Mutating a nanobody against a DUF6841 domain-containing protein

The target, a DUF6841 domain-containing protein: MDPSTESFDADDVQTFLTTYGVALSTGDLDTIGESYAFPALVVGSTGSVLLADPEDVRESTTETARGFRERGLVGVVAHLEDVEEVGDALVWARVRWSYRDEYANEQEAQEVRYLLRRARDTFEVCVAAPVTP

The starting nanobody, numbered sequentially along its chain: EVQLVESGGGLVQAGESLRLSCAASGSLSASYGVGWYRQPPGKQREGVAAIYWLELLLYAESVKGRFAISKANAKNTVYLQMNSLRPEDTAVYYCKVSQSGRDYWGQGTQVTVSS

The two are predicted to dock like this:
Amino acid sequence: MDPSTESFDADDVQTFLTTYGVALSTGDLDTIGESYAFPALVVGSTGSVLLADPEDVRESTTETARGFRERGLVGVVAHLEDVEEVGDALVWARVRWSYRDEYANEQEAQEVRYLLRRARDTFEVCVAAPVTP
Amino acid sequence: EVQLVESGGGLVQAGESLRLSCAASGSLSASYGVGWYRQPPGKQREGVAAIYWLELLLYAESVKGRFAISKANAKNTVYLQMNSLRPEDTAVYYCKVSQSGRDYWGQGTQVTVSS
Repeated sequence: MDPSTESFDADDVQTFLTTYGVALSTGDLDTIGESYAFPALVVGSTGSVLLADPEDVRESTTETARGFRERGLVGVVAHLEDVEEVGDALVWARVRWSYRDEYANEQEAQEVRYLLRRARDTFEVCVAAPVTP
Repeated sequence: EVQLVESGGGLVQAGESLRLSCAASGSLSASYGVGWYRQPPGKQREGVAAIYWLELLLYAESVKGRFAISKANAKNTVYLQMNSLRPEDTAVYYCKVSQSGRDYWGQGTQVTVSS
């Protein structure tokens, strides 16, 4: 049996998520915009939002970063909980985001499920589905 | 252009609950931030609770576990459930919605908590 298929994707997915978390915490709008496949879909409990281009993501990212600053949250850390390959090009990922203060204490957390598409050396988000506790 | 109208404020005793509502004149489905801010007497306005995109909920430390924010897109309304109210929660509460590159604010509703 070849166990490398799952392990290899998990490491690569974690790298993508770490890069995304750093970009979100520092307000790196270009990296955030490049992390999505457009059009992309955010599917929430109260409806769906189409992301047609990078500007849609930039506005949302800017407001979220302001929220982090107002609450003293400086760390955005991804805990990859599960990875499931779908054919050669797609990956489902279940991620627990940990939002931490300047002392590295977790103040908030959020689970999001992503459908990712492979893109050269990294991934791009096609669907994001937050899990409401 | 979105107009916001808060309601549900009033005078209550410590330990009681209130629910604030913020009715929007247009759809909130495209909002990337909705939230509640408050201005206590003699102090600057401060963030209380907010919903950001991906349904991320953030709360001020002083209200965690006591307040809950929610949004009902079908009713174009944002709510703030305030439980176990304390005298220091006394403030004017404002609703804020961010969408289409702009921030929209309500007129505010007074909450007064007596000891």

Nothing was measured in the laboratory; all structures and effects on binding are computed predictions.

1. Binder Leu57, a CDR2 residue that grazed target Glu108, was changed to Pro. The result was a large predicted loss, with no reliable binding pose. Proline restricts the backbone and lacks an amide hydrogen, so it may have distorted the loop.

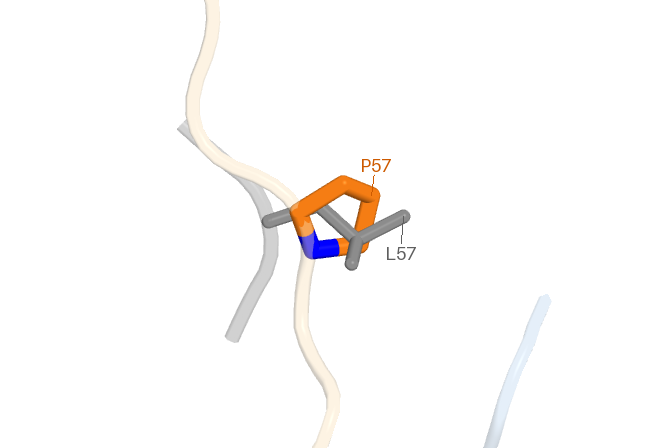
Leu57 to Pro overlaid on the earlier pose, with the old side chain gray and the new orange; target residues, blue in close-ups, are too distant to appear. Only one of the repeated predictions is pictured each time, with dashes for its possible hydrogen bonds; the description keeps to bonds found in a majority of the models.

2. In CDR3, Asp103 lay near the like charge of target Glu63. Mutating Asp103 to Tyr brought a large predicted loss and left the pose uncertain. Removing a repulsion should have helped, so that contact does not explain the result.

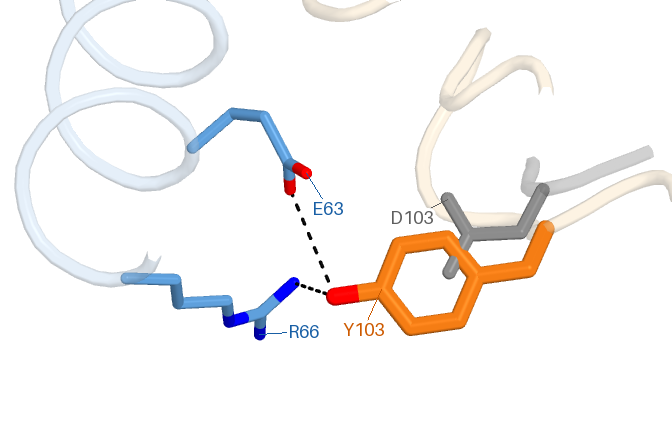
Asp103 to Tyr, with target Glu63 and Arg66.

3. This mutant combined Ala30 to Arg and Tyr32 to Ser in CDR1 with Tyr59 to Phe in CDR2. Ala30 had no steady contact, Tyr32 lay against target Glu59, Ser60 and Glu63, and Tyr59 brushed target Arg71 and Glu108. A predicted gain made it the running best. Arg30 formed a salt bridge with target Asp56 and hydrogen-bonded to the target's Leu50 backbone. Ser32 kept the Ser60 and Glu63 contacts, and Phe59's backbone hydrogen-bonded to Arg71. The new charge pair plausibly helped, but no mutation was isolated.

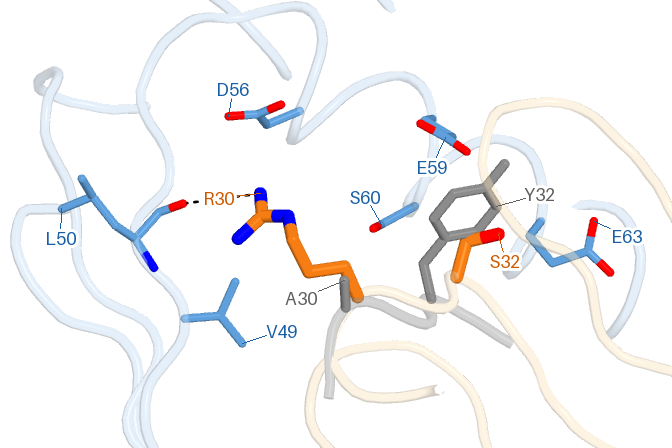
Tyr32 to Ser and Ala30 to Arg, with target Leu50, Asp56, Glu59, Ser60 and Glu63.

4. Gly33 to Ser in CDR1 was paired with Ser98 to Ala in CDR3. Gly33 had skimmed target Glu63, while Ser98 had packed against it and hydrogen-bonded to it. The predicted loss was large. Both new residues only grazed Glu63, binder Ser32 lost it, and binder Leu54 left target Val112, suggesting a disturbance across neighboring loops.

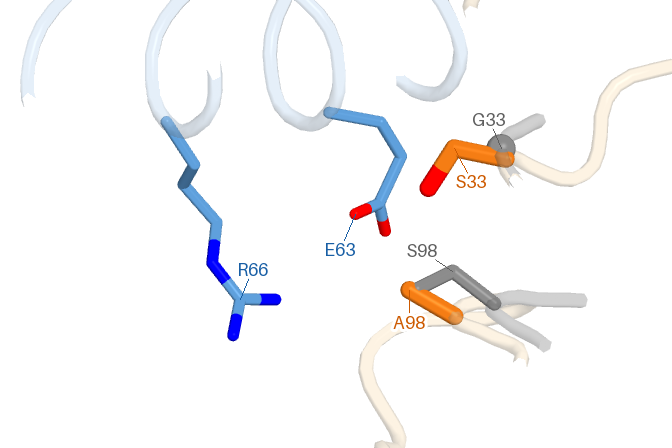
Ser98 to Ala and Gly33 to Ser, with target Glu63 and Arg66.

5. Three CDR2 mutations came together: Leu54 to Asn, Leu56 to Ala and Phe59 to Tyr. Leu54 had rested on target Val42, Val112 and Ala128, its backbone bonded to Gln110. Leu56 had met target Phe68, Tyr99 and Gln110, and Phe59's backbone had bonded to target Arg71. A large predicted loss followed, without a dependable pose. Stripping two leucines from a largely nonpolar surface was a plausible cause.

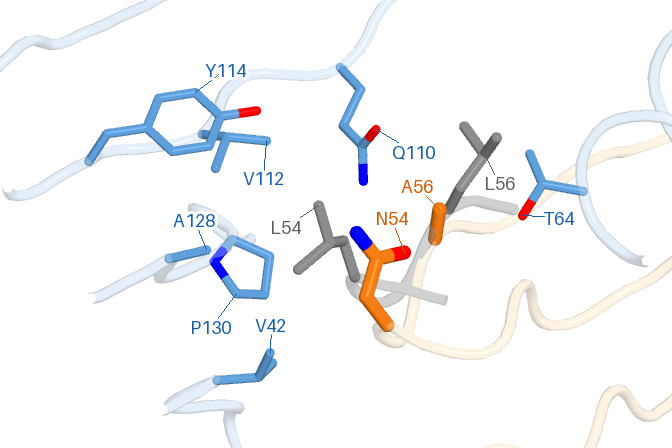
Leu54 to Asn and Leu56 to Ala on the earlier pose, with target residues including Val42, Gln110, Val112 and Ala128.

6. Ser98 to Ala was tried alone, removing the hydroxyl that bonded to target Glu63. It gave a predicted gain and became the running best. Ala98 still packed against Glu63, so the hydrogen bond was apparently dispensable. This implicated Gly33 to Ser in the loss of mutant 4.

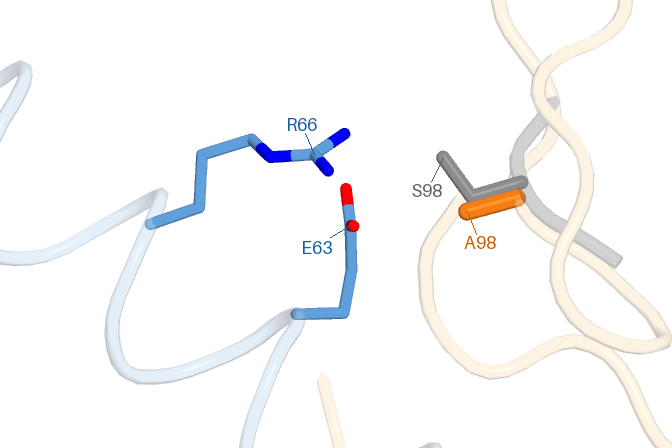
Ser98 to Ala, with target Glu63 and Arg66.

7. Gly33 to Ser and Phe59 to Tyr were joined by Ser100 to Gly in CDR3. The old residues had only brushed the target, at Glu63, at Arg71 and Glu108, and at Glu59, respectively. The model predicted a large loss. Tyr59 and Gly100 made backbone hydrogen bonds to target Arg71 and Glu59, but binder Lys96 lost its salt bridge to Glu63. Binder Ser32 and Leu54 shed the same contacts as in mutant 4, again casting suspicion on Ser33.

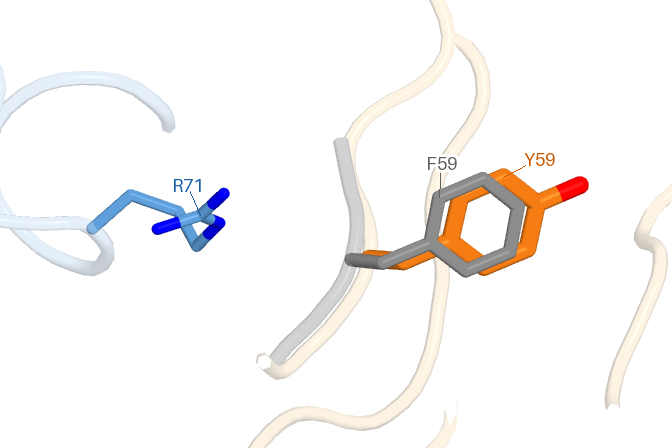
Phe59 to Tyr, with target Arg71.

8. Ser100, in slight contact with target Glu59, was mutated to Gly by itself. Predicted binding was essentially unchanged, and the running best stood. Gly100 also just grazed Glu59, so this side chain seemed to contribute little.

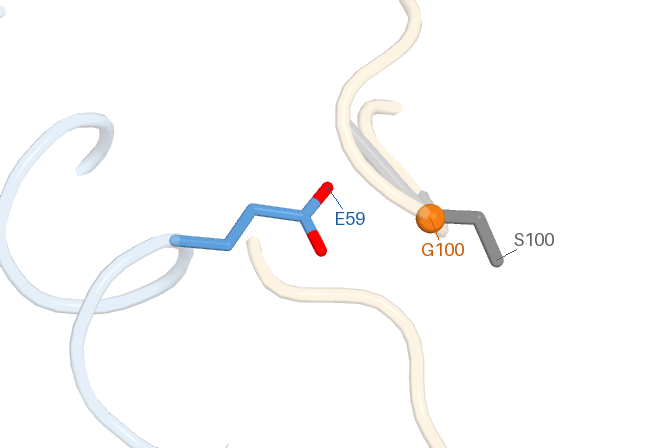
Ser100 to Gly, with target Glu59.

9. Leu56 to Phe enlarged the residue lying against target Phe68, Tyr99 and Gln110. This produced a large predicted loss. Phe56 kept those partners and added target Glu108, but binder Leu58 came off Phe68 and binder Ser32 off Glu63. The ring probably crowded a site that suited leucine.

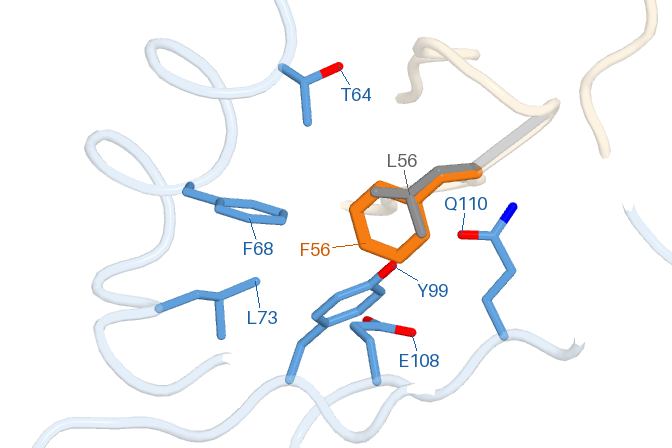
Leu56 to Phe, with target Phe68, Tyr99, Glu108 and Gln110.

10. Tyr52 to Asn replaced a CDR2 ring lying along target helix residues Glu63, Thr64 and Gly67. The predicted loss was large. Asn52 hydrogen-bonded to Thr64, but the pose shifted, parting binder Leu54 from target Val112 and binder Leu58 from target Glu108. A small polar group apparently could not replace the ring's broad packing.

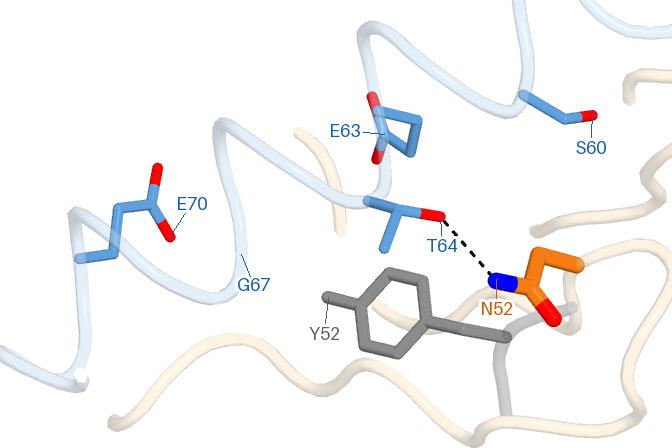
Tyr52 to Asn, with target Glu63, Thr64 and Gly67.

11. Gly33 to Ser, Leu57 to Pro and Phe59 to Tyr altered residues that lightly touched target Glu63, Glu108 and, for Phe59, both Arg71 and Glu108. The mutant showed a large predicted loss and no trustworthy pose. Pro57 had done as much alone and may have sufficed here.

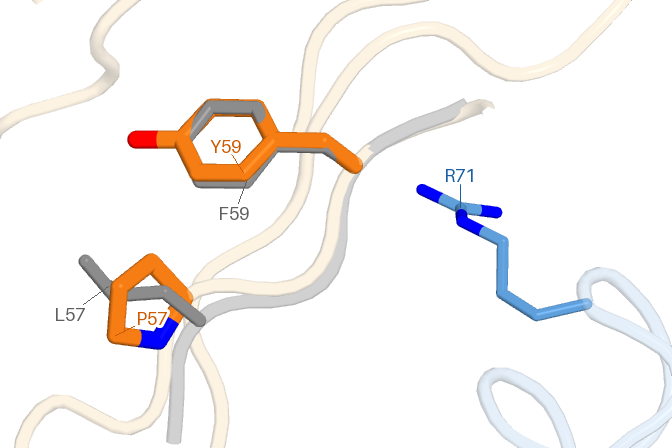
Phe59 to Tyr and Leu57 to Pro on the earlier pose, with target Arg71.

12. Gly33 to Ser and Leu57 to Pro, at residues skimming target Glu63 and Glu108, were combined with Trp53 to Phe in CDR2. Trp53 had nestled against target Tyr36, Leu51, Val57 and Ser60. A large predicted loss resulted, with the pose unresolved. With both Ser33 and Pro57 present, this said little about Phe53.

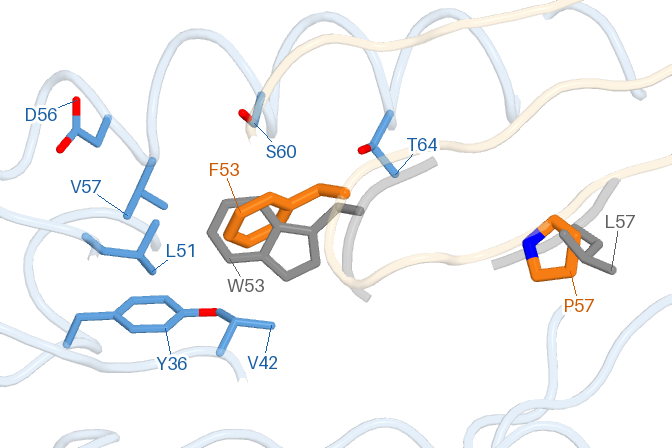
Trp53 to Phe and Leu57 to Pro, with target Tyr36, Leu51, Val57 and Ser60.

13. Gly33 to Ser and Trp53 to Phe were then tested as a pair, changing the same light contact with target Glu63 and the ring beside target Tyr36 and Leu51. The outcome was a predicted loss, though a smaller one. Phe53 met target Val42, Leu51 and Ser60, and binder Ser31 hydrogen-bonded to target Glu59. However, binder Ser32, Leu54 and Lys96 lost the same contacts as in mutant 7. Position 33 may lack room for a side chain.

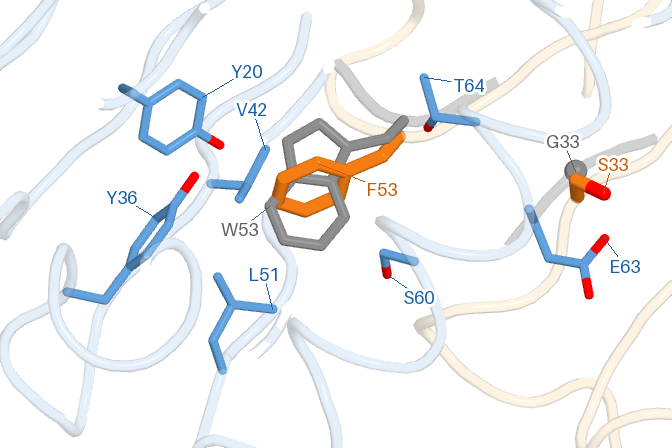
Trp53 to Phe and Gly33 to Ser, with target Tyr36, Val42, Leu51, Ser60 and Glu63.

14. Ser31 to Ala, at a CDR1 position without steady contact, accompanied Trp53 to Phe, at the ring touching target Tyr36, Leu51, Val57 and Ser60. The pair yielded a predicted gain and became the running best. Ala31 likewise made no lasting contact, while Phe53 exchanged Val57 for target Val42 and kept the rest. The smaller ring may have fitted this mostly hydrophobic patch better, although Ala31 could have helped indirectly.

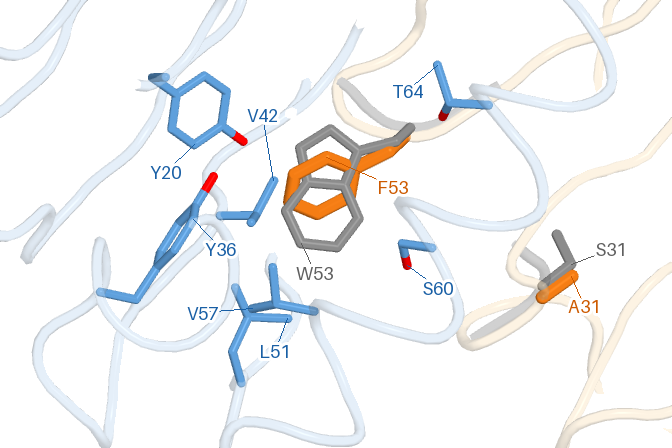
Trp53 to Phe and Ser31 to Ala, with target Tyr36, Val42, Leu51, Val57 and Ser60.

15. Leu57, at the edge of target Glu108, was changed to Val. The predicted effect was neutral, and the mutation was not kept. Val57 made the same faint contact, suggesting that proline's earlier cost came from the backbone.

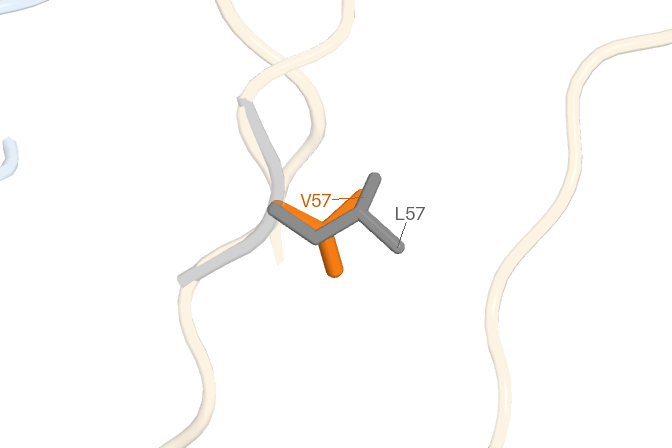
Leu57 to Val, with no target residue near enough to draw.

16. Ser32 to Asn and Leu54 to Met changed one residue touching target Glu63 and another lying on target Val42, Val112 and Ala128. Neither gain nor loss was predicted, so the running best remained. Asn32 added target Glu59 and Ser60, hydrogen-bonding to the latter. Met54 preserved leucine's contacts, including the backbone bond to target Gln110, as befits a similarly sized nonpolar residue.

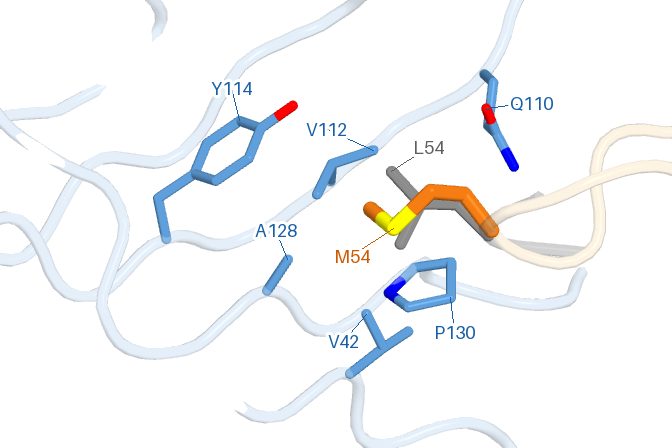
Leu54 to Met, with target Val42, Gln110, Val112 and Ala128.

17. Ser32 to Ala removed a hydroxyl beside target Glu63. Predicted binding stayed about level, and Ser32 was retained. Ala32 touched target Glu59 and Glu63, so the position seemed to tolerate small residues, polar or not.

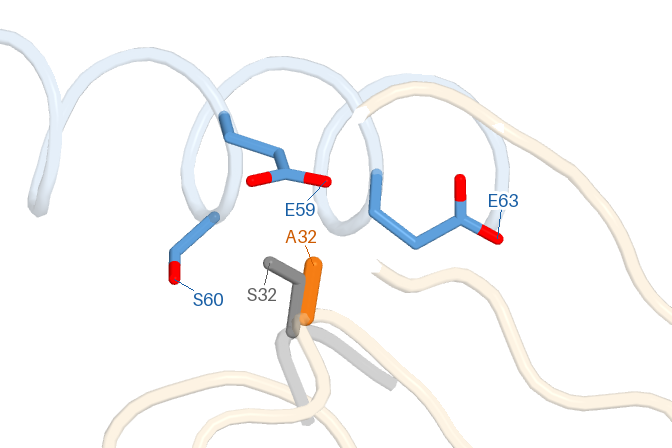
Ser32 to Ala, with target Glu59, Ser60 and Glu63.

18. This mutant carried Ser32 to Asn, Tyr52 to Arg and Leu54 to Gly. Ser32 had touched target Glu63, Tyr52 target Glu63, Thr64 and Gly67, and Leu54 target Val42, Gln110, Val112 and Ala128. The predicted loss was large, and no credible pose emerged. Since Asn32 had been tolerated in mutant 16, the lost ring, the lost leucine or both were probably responsible.

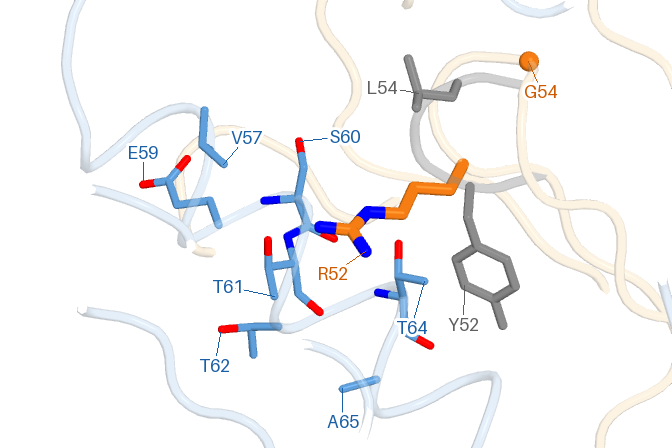
Tyr52 to Arg and Leu54 to Gly on the earlier pose, with target residues including Glu59, Ser60 and Thr64.

Mutant 14 was the best overall, with a large predicted gain over the start and a confidently modelled interface. It carried Ala30 to Arg, Ser31 to Ala, Tyr32 to Ser, Trp53 to Phe, Tyr59 to Phe and Ser98 to Ala.

Its sequence: EVQLVESGGGLVQAGESLRLSCAASGSLSRASGVGWYRQPPGKQREGVAAIYFLELLLFAESVKGRFAISKANAKNTVYLQMNSLRPEDTAVYYCKVAQSGRDYWGQGTQVTVSS

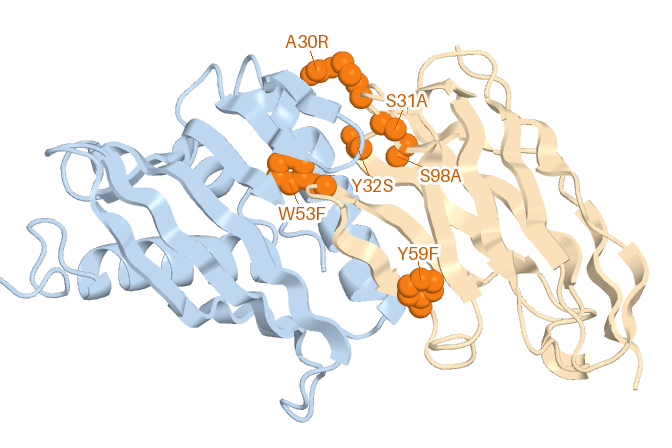
The final complex, with the target pale blue, the binder pale orange and the mutated side chains as orange spheres.

The predictions favor a binder whose CDR2 supplies well-fitted hydrophobic side chains: Tyr52 along the target helix at Glu63 to Gly67, Phe53 against target Tyr36, Val42 and Leu51, Leu or Met at 54 over target Val42 and Val112, and Leu56 and Leu58 around target Phe68.

Polar contacts surround this core in the model. Binder Arg30, Lys64, Lys96 and Asp103 pair with target Asp56, Glu108, Glu63 and Arg66, respectively, and that last salt bridge may explain why Asp103 was worth keeping. Binder Tyr37 and Glu55 hydrogen-bond to target Glu70 and Ser45, though neither was varied.

The predictions also favor Gly at binder position 33, Ala at 98 and a small residue at 32. They argue against Pro at 57, Phe at 56, Tyr at 103 and trading the packing at 52 or 54 for polar or tiny residues, even where a new hydrogen bond results.